# Changes to a nanobody against a cyanobacterial nuclease domain protein

The target is a Phage-Barnase-EndoU-ColicinE5/D-RelE like nuclease 2 domain-containing protein from Cyanophyceae.

Target sequence: MTDTVNSLNGIPIRLPDERWQHIIQRHADIADRKDLVLGAIAAPERLLAGNEGALMAIQTLEIGKWLVVIYKETQQDGFVVTAFSTRKANSLNRRQQLWL

Starting nanobody, numbered sequentially: QVQLQESGGGLVQAGGSLRLSCAASGGTSSIVAMAWFRQAPGKAREFAAGIRVDDGSTDYEDSVKGRFTISRDNAKNTMYLQMNSLKPEDTAVYYCAAKSLIWSERVGGYIYKTYWGKGTQVTVSS

The two are predicted to dock like this:
Amino acid sequence: MTDTVNSLNGIPIRLPDERWQHIIQRHADIADRKDLVLGAIAAPERLLAGNEGALMAIQTLEIGKWLVVIYKETQQDGFVVTAFSTRKANSLNRRQQLWL
Amino acid sequence: QVQLQESGGGLVQAGGSLRLSCAASGGTSSIVAMAWFRQAPGKAREFAAGIRVDDGSTDYEDSVKGRFTISRDNAKNTMYLQMNSLKPEDTAVYYCAAKSLIWSERVGGYIYKTYWGKGTQVTVSS
Repeated sequence: MTDTVNSLNGIPIRLPDERWQHIIQRHADIADRKDLVLGAIAAPERLLAGNEGALMAIQTLEIGKWLVVIYKETQQDGFVVTAFSTRKANSLNRRQQLWL
Repeated sequence: QVQLQESGGGLVQAGGSLRLSCAASGGTSSIVAMAWFRQAPGKAREFAAGIRVDDGSTDYEDSVKGRFTISRDNAKNTMYLQMNSLKPEDTAVYYCAAKSLIWSERVGGYIYKTYWGKGTQVTVSS
């Protein structure tokens, strides 16, 4: 099974079940937050440049804690690379913003 | 809820000019930035130009730099896109976007939210 959501740019971004299981094995604190991961891709609060052409969609989970979703997209499709939560605002703030 | 209405689209010959407008209403004091995105047929929607409300600073996608100028009339809550030297590859639906800073009860703090217009068609013929 693969969940799919259209990104801010209207591109379908895939999240296969195997990828999601891998993500939550490493980041168990977001295991019940798949809907927030997909929602961040569709409507990010912030969109940042990631490594190797990846995009970082940011949503606030609570004051001082953010969900980060790393994904790649082409003109036709895309896929989730990983997702995690963080409290390290400085790490996010040093990245180039792609849409304010 | 911010509402955005685009206007000014239409059919124009290559080399011509158009000016797009985006009127904002509803909660407009929360808007911190506005932008134009565009979506050509069969392609992803992409950022074209943006403007910050606080200092008026602008940003442009490389393919429109020098040809497009974004501006904003604070009194009318209206953003404009002056499009000069139009090319057939500029053919797209142009969407207005506004980024607002809004209070979230869930978070107990301010978060960013993007509002979108419905788009206006620009067609540039050879």

All structures and binding effects here came from computation, and none was measured.

## R106E

In the starting design, the first parent, R106 of CDR3 hydrogen-bonded to the backbone of target T60. R106E scored far below the parent. The mutant had no reliable binding mode, perhaps because glutamate cannot donate a hydrogen bond as arginine does.

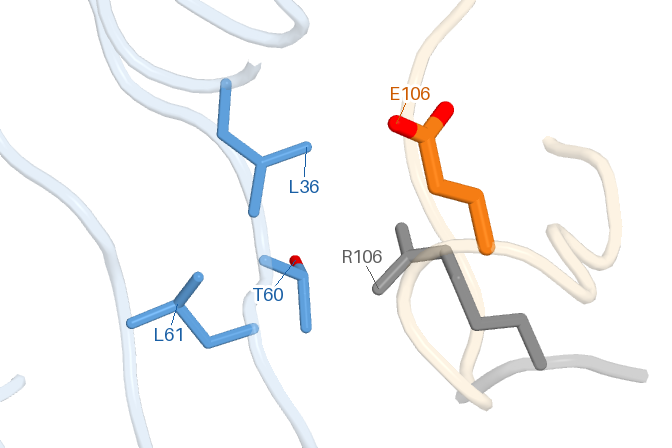
R106E overlaid on the parent's pose near L36, T60 and L61, with the old side chain gray, the new one orange and target residues blue. The close-ups each come from a single predicted structure, whose polar contacts are dashed; the description keeps to bonds found in a majority of the models.

## R106Y

Tyrosine next replaced the same arginine and its bond to target T60. This change was predicted to be strongly deleterious, leaving the pose uncertain. Both replacements sacrificed arginine's charge and flexible reach, either of which may have mattered.

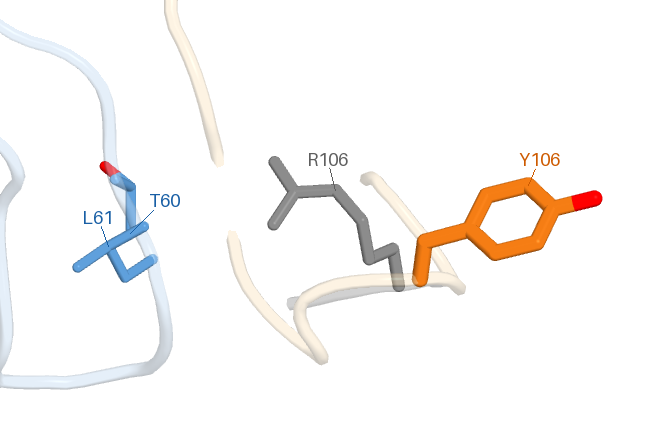
R106Y overlaid on the parent's pose near target T60 and L61.

## I111N

I111 in CDR3 lay against target E45 and T60. With asparagine there, the design ranked far worse. No dependable complex emerged, suggesting that a small polar group could not replace the hydrophobic packing of this pose.

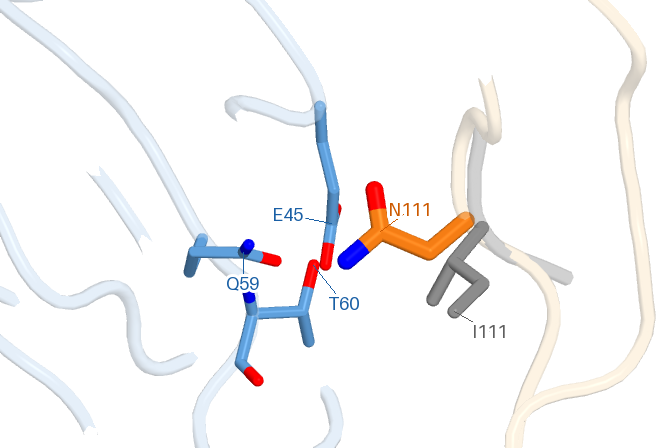
I111N overlaid on the parent's pose near target E45, Q59 and T60.

## Y112W

The neighboring Y112 rested on target E45. Y112W was expected to reduce affinity sharply. The nanobody could not be placed with confidence; the larger indole may have fitted poorly.

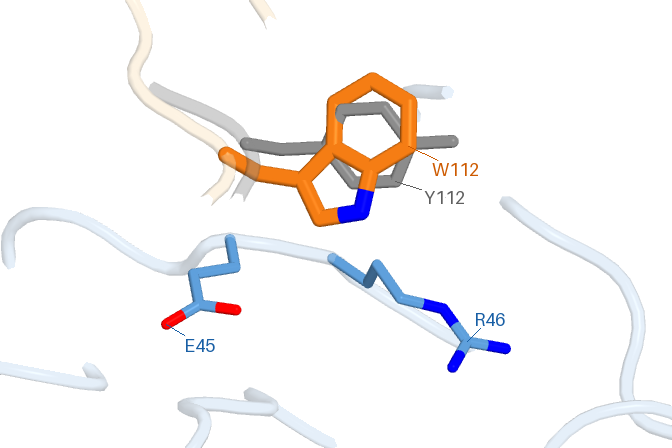
Y112W overlaid on the parent's pose near target E45 and R46.

## R52I

R52 in CDR2 only grazed target L100. The isoleucine mutant was expected to be a much weaker binder and lacked a convincing pose. So slight a contact did not explain the loss.

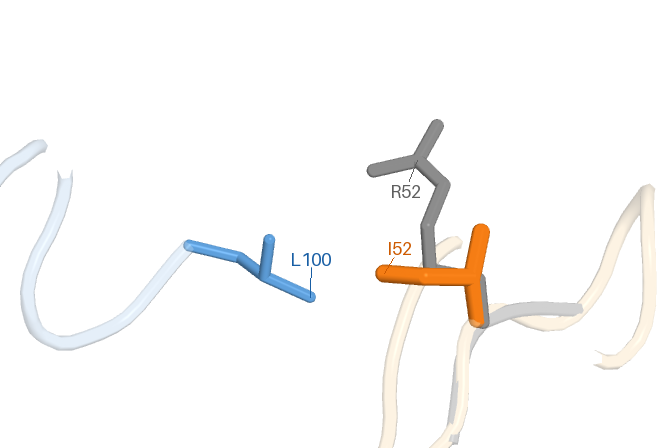
R52I overlaid on the parent's pose near target L100.

## K99R+V107L+Y112E

In CDR3, K99 hydrogen-bonded to the backbone of target E45, W99 and L100 and packed against the latter two. V107 touched target T60 and E62, while Y112 touched E45. The mutant scored far below the parent, with no settled pose. Disturbing the lysine's bonds or placing an acid beside target E45 could have been responsible, but the effects were not separable.

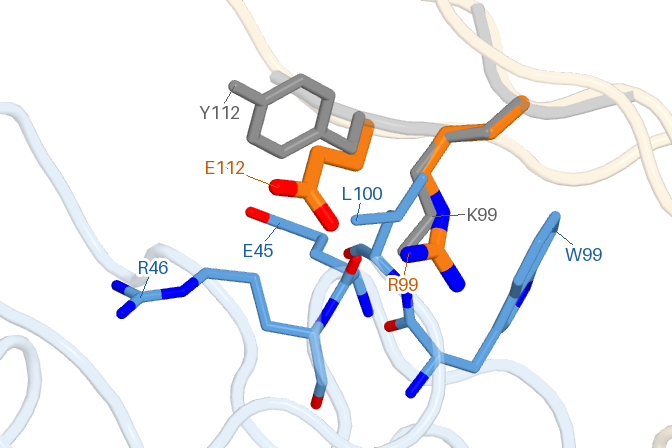
K99R and Y112E overlaid on the parent's pose near target E45, R46, W99 and L100.

## K99M+I111K+T114F

These CDR3 changes replaced the backbone-binding K99, the I111 that touched target E45 and T60, and T114, which packed against and hydrogen-bonded to target W99. Together they were predicted to be highly deleterious. No trustworthy pose remained. Methionine lacks lysine's hydrogen-bonding amine, though any of the changes could have contributed.

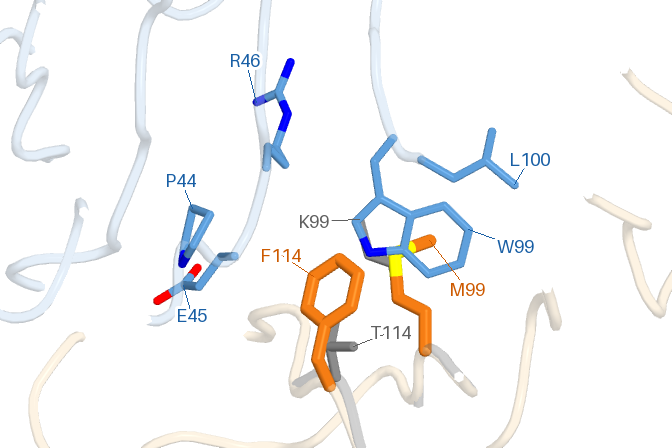
K99M and T114F overlaid on the parent's pose near target E45, W99 and L100.

## V107W

Tryptophan alone replaced V107, which sat against target T60 and E62. The mutant ranked worse than the parent. The pose shifted, bringing W107 onto target D35, L38 and G39 and binder F47 and D59 onto the target's C-terminal end. Framework A44 lost its contacts with target I11 and Q75, and R45 its hydrogen bond to target L8. Accommodating the bulky ring apparently cost more than it gained.

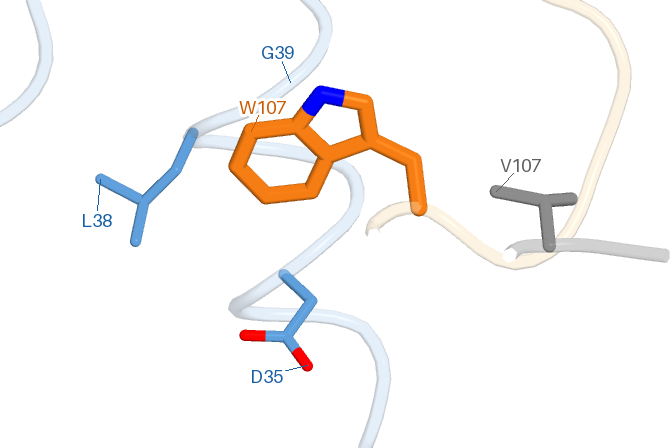
V107W near target D35, L38 and G39, with the parent overlaid on the new pose.

## A35T

A35 in CDR1 packed against target W99. Threonine was expected to reduce affinity greatly. The predicted complex became unreliable, possibly because a branched side chain left too little room for the target's indole.

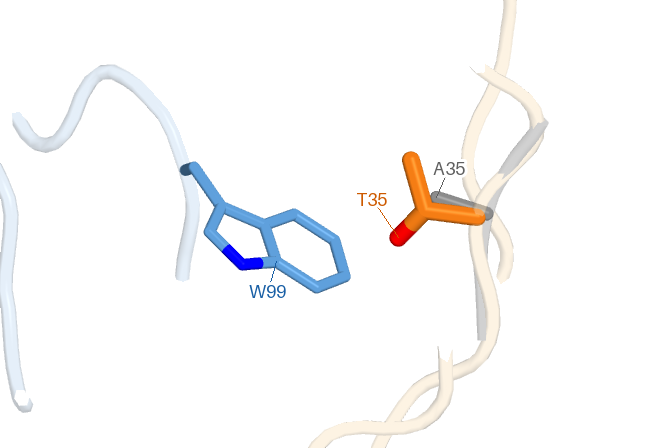
A35T overlaid on the parent's pose near target W99.

## V107R

Arginine was then tried in place of V107, beside target T60 and E62. The mutant scored above the parent and replaced it. In a shifted pose, R107 packed on target L36, despite lying near the like-charged target R33. Binder R106 traded its T60 bond for a salt bridge with target D35, and R45 gained a backbone hydrogen bond with target N9. K99 now packed on target E45, which I111 left, but lost its bond to target W99. The gain probably reflected this rearrangement more than the added charge.

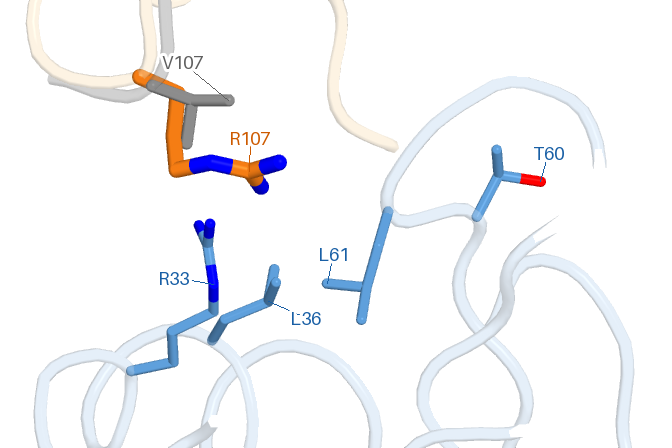
V107R near target R33, L36, T60 and L61, with the parent overlaid on the new pose.

## T114M

In the new parent, T114 touched target L8. T114M was expected to enhance affinity and was carried forward. Methionine reached target A43 and W99 as well as L8, so its flexible, nonpolar chain probably filled this hydrophobic patch better. Binder Y112 also gained contact with target A43, while A33 drew back from target L100.

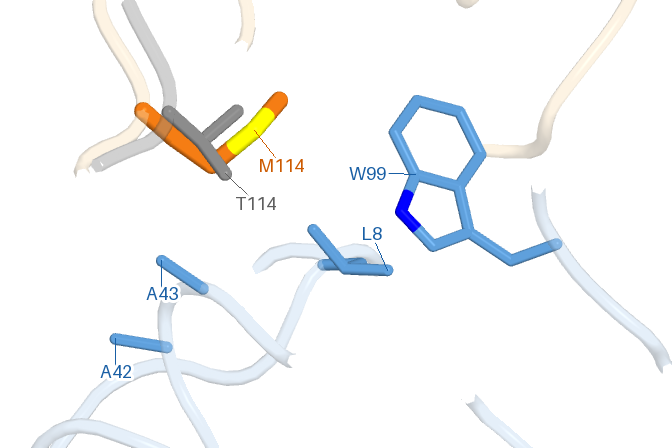
T114M among target L8, A42, A43 and W99.

## A33V+A35I+Y110F

In CDR1, A33 brushed target L100 and A35 lay on target W99; in CDR3, Y110 hardly reached target Q59. The combination ranked far worse than the parent and gave no credible pose. Crowding at position 35 would be consistent with A35T, although A35I was not tested alone.

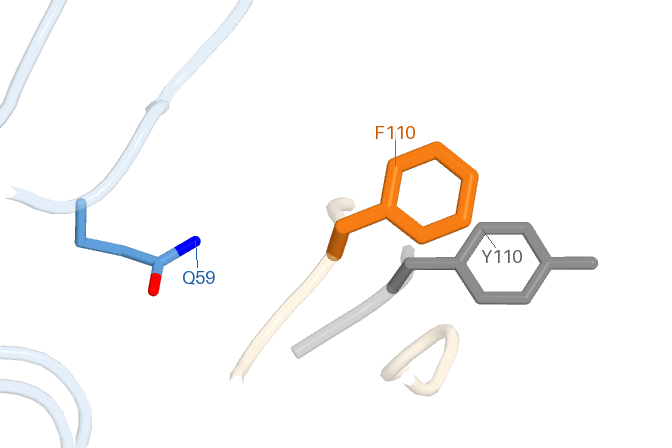
Y110F overlaid on the parent's pose near target Q59.

## I111Y

By now, I111 made only glancing contact with target L36. Tyrosine was predicted to be neutral and was not kept. It found no stable partner, suggesting that this position mattered less in the shifted pose. Binder R106 lost its salt bridge to target D35, and R107 its packing on target L36, at no evident cost.

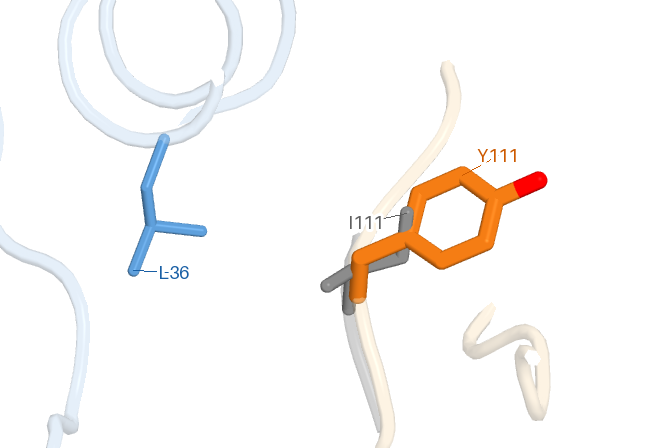
I111Y near target L36.

## R107Y+Y110F+I111V

R107 packed on target L36 close to target R33, while Y110 and I111 skimmed target Q59 and L36, respectively. This mutant was expected to be a stronger binder and became the parent. Y107 packed on target L36 and L61 and hydrogen-bonded to the L61 backbone. F110 made a backbone hydrogen bond with target Q59, V111 remained peripheral, and R52 bonded to the backbone of target L100. Better leucine packing and relief of charge repulsion were plausible causes, though this mutant alone could not assign credit.

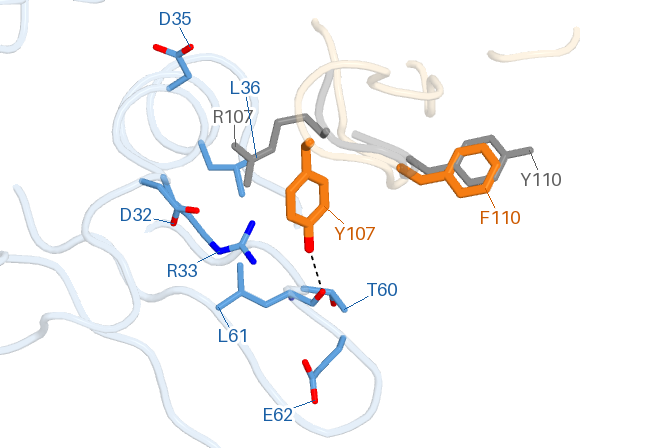
R107Y and Y110F near target R33, D35, L36 and L61.

## F110Y

This change restored tyrosine at F110, whose backbone bonded to target Q59. The mutant scored level with the parent, which was retained. That bond disappeared, as did the one from binder R52 to target L100, so neither seemed essential.

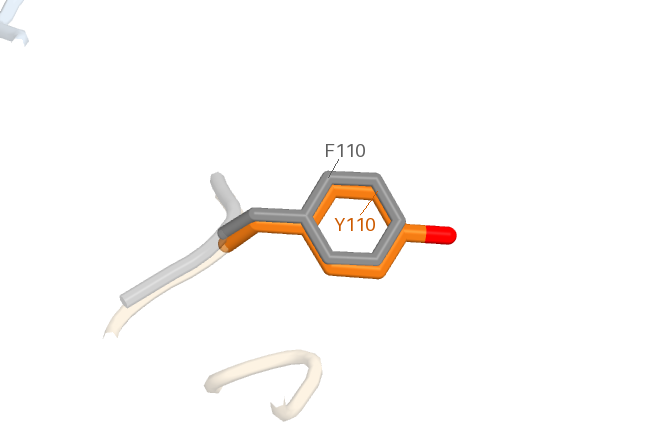
F110Y, with no target residue close enough to be drawn.

## V111I

Isoleucine was restored at V111, which lightly touched target L36 and Q59. The change was predicted to be neutral and was not adopted. I111 was equally peripheral. Binder Y107 switched its hydrogen bond from target L61 to L36 and gained packing on D35, while R52 lost its bond to target L100 and A44 its packing on target Q75. With both single reversions neutral, R107Y most likely accounted for the triple mutant's gain.

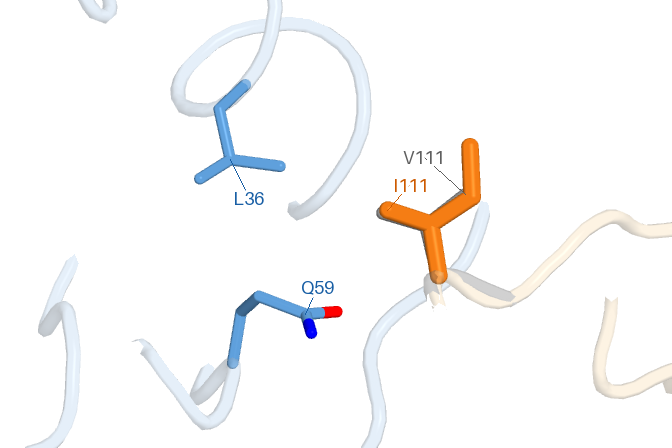
V111I near target L36 and Q59.

## The final design

The best design carried V107Y+Y110F+I111V+T114M. It ranked far better than the start and had a confidently predicted interface.

Final sequence: QVQLQESGGGLVQAGGSLRLSCAASGGTSSIVAMAWFRQAPGKAREFAAGIRVDDGSTDYEDSVKGRFTISRDNAKNTMYLQMNSLKPEDTAVYYCAAKSLIWSERYGGFVYKMYWGKGTQVTVSS

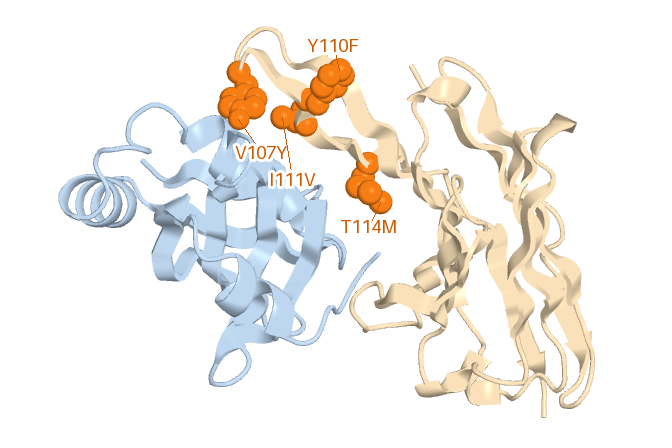
The final complex, with the target pale blue, the binder pale orange and side chains that differ from the start as orange spheres.

## What the target wants from a binder

The predictions favored hydrophobic cover for target L8, A43 and W99, supplied by binder F37, F47, M114 and W116, with a small alanine at 35. Framework A44 and R45 held target L8, N9, I11 and Q75 through packing and backbone hydrogen bonds.

In CDR3, they favored tyrosine at 107, packing on target L36 and L61 and offering a hydrogen bond without putting positive charge near target R33. They also supported keeping K99 for the backbone of target P44 and E45, R106 near target D35, Y112 against target A43 and E45, and, in CDR2, R52 beside target L100. The case for K99 rested only on combined changes.

In the later pose, position 110 tolerated phenylalanine or tyrosine, and 111 tolerated valine, isoleucine or tyrosine. The predictions argued against branched residues at 35, isoleucine at 52, glutamate or tyrosine at 106, asparagine at 111, and tryptophan at 107 or 112, although most were tried only before the pose shifted.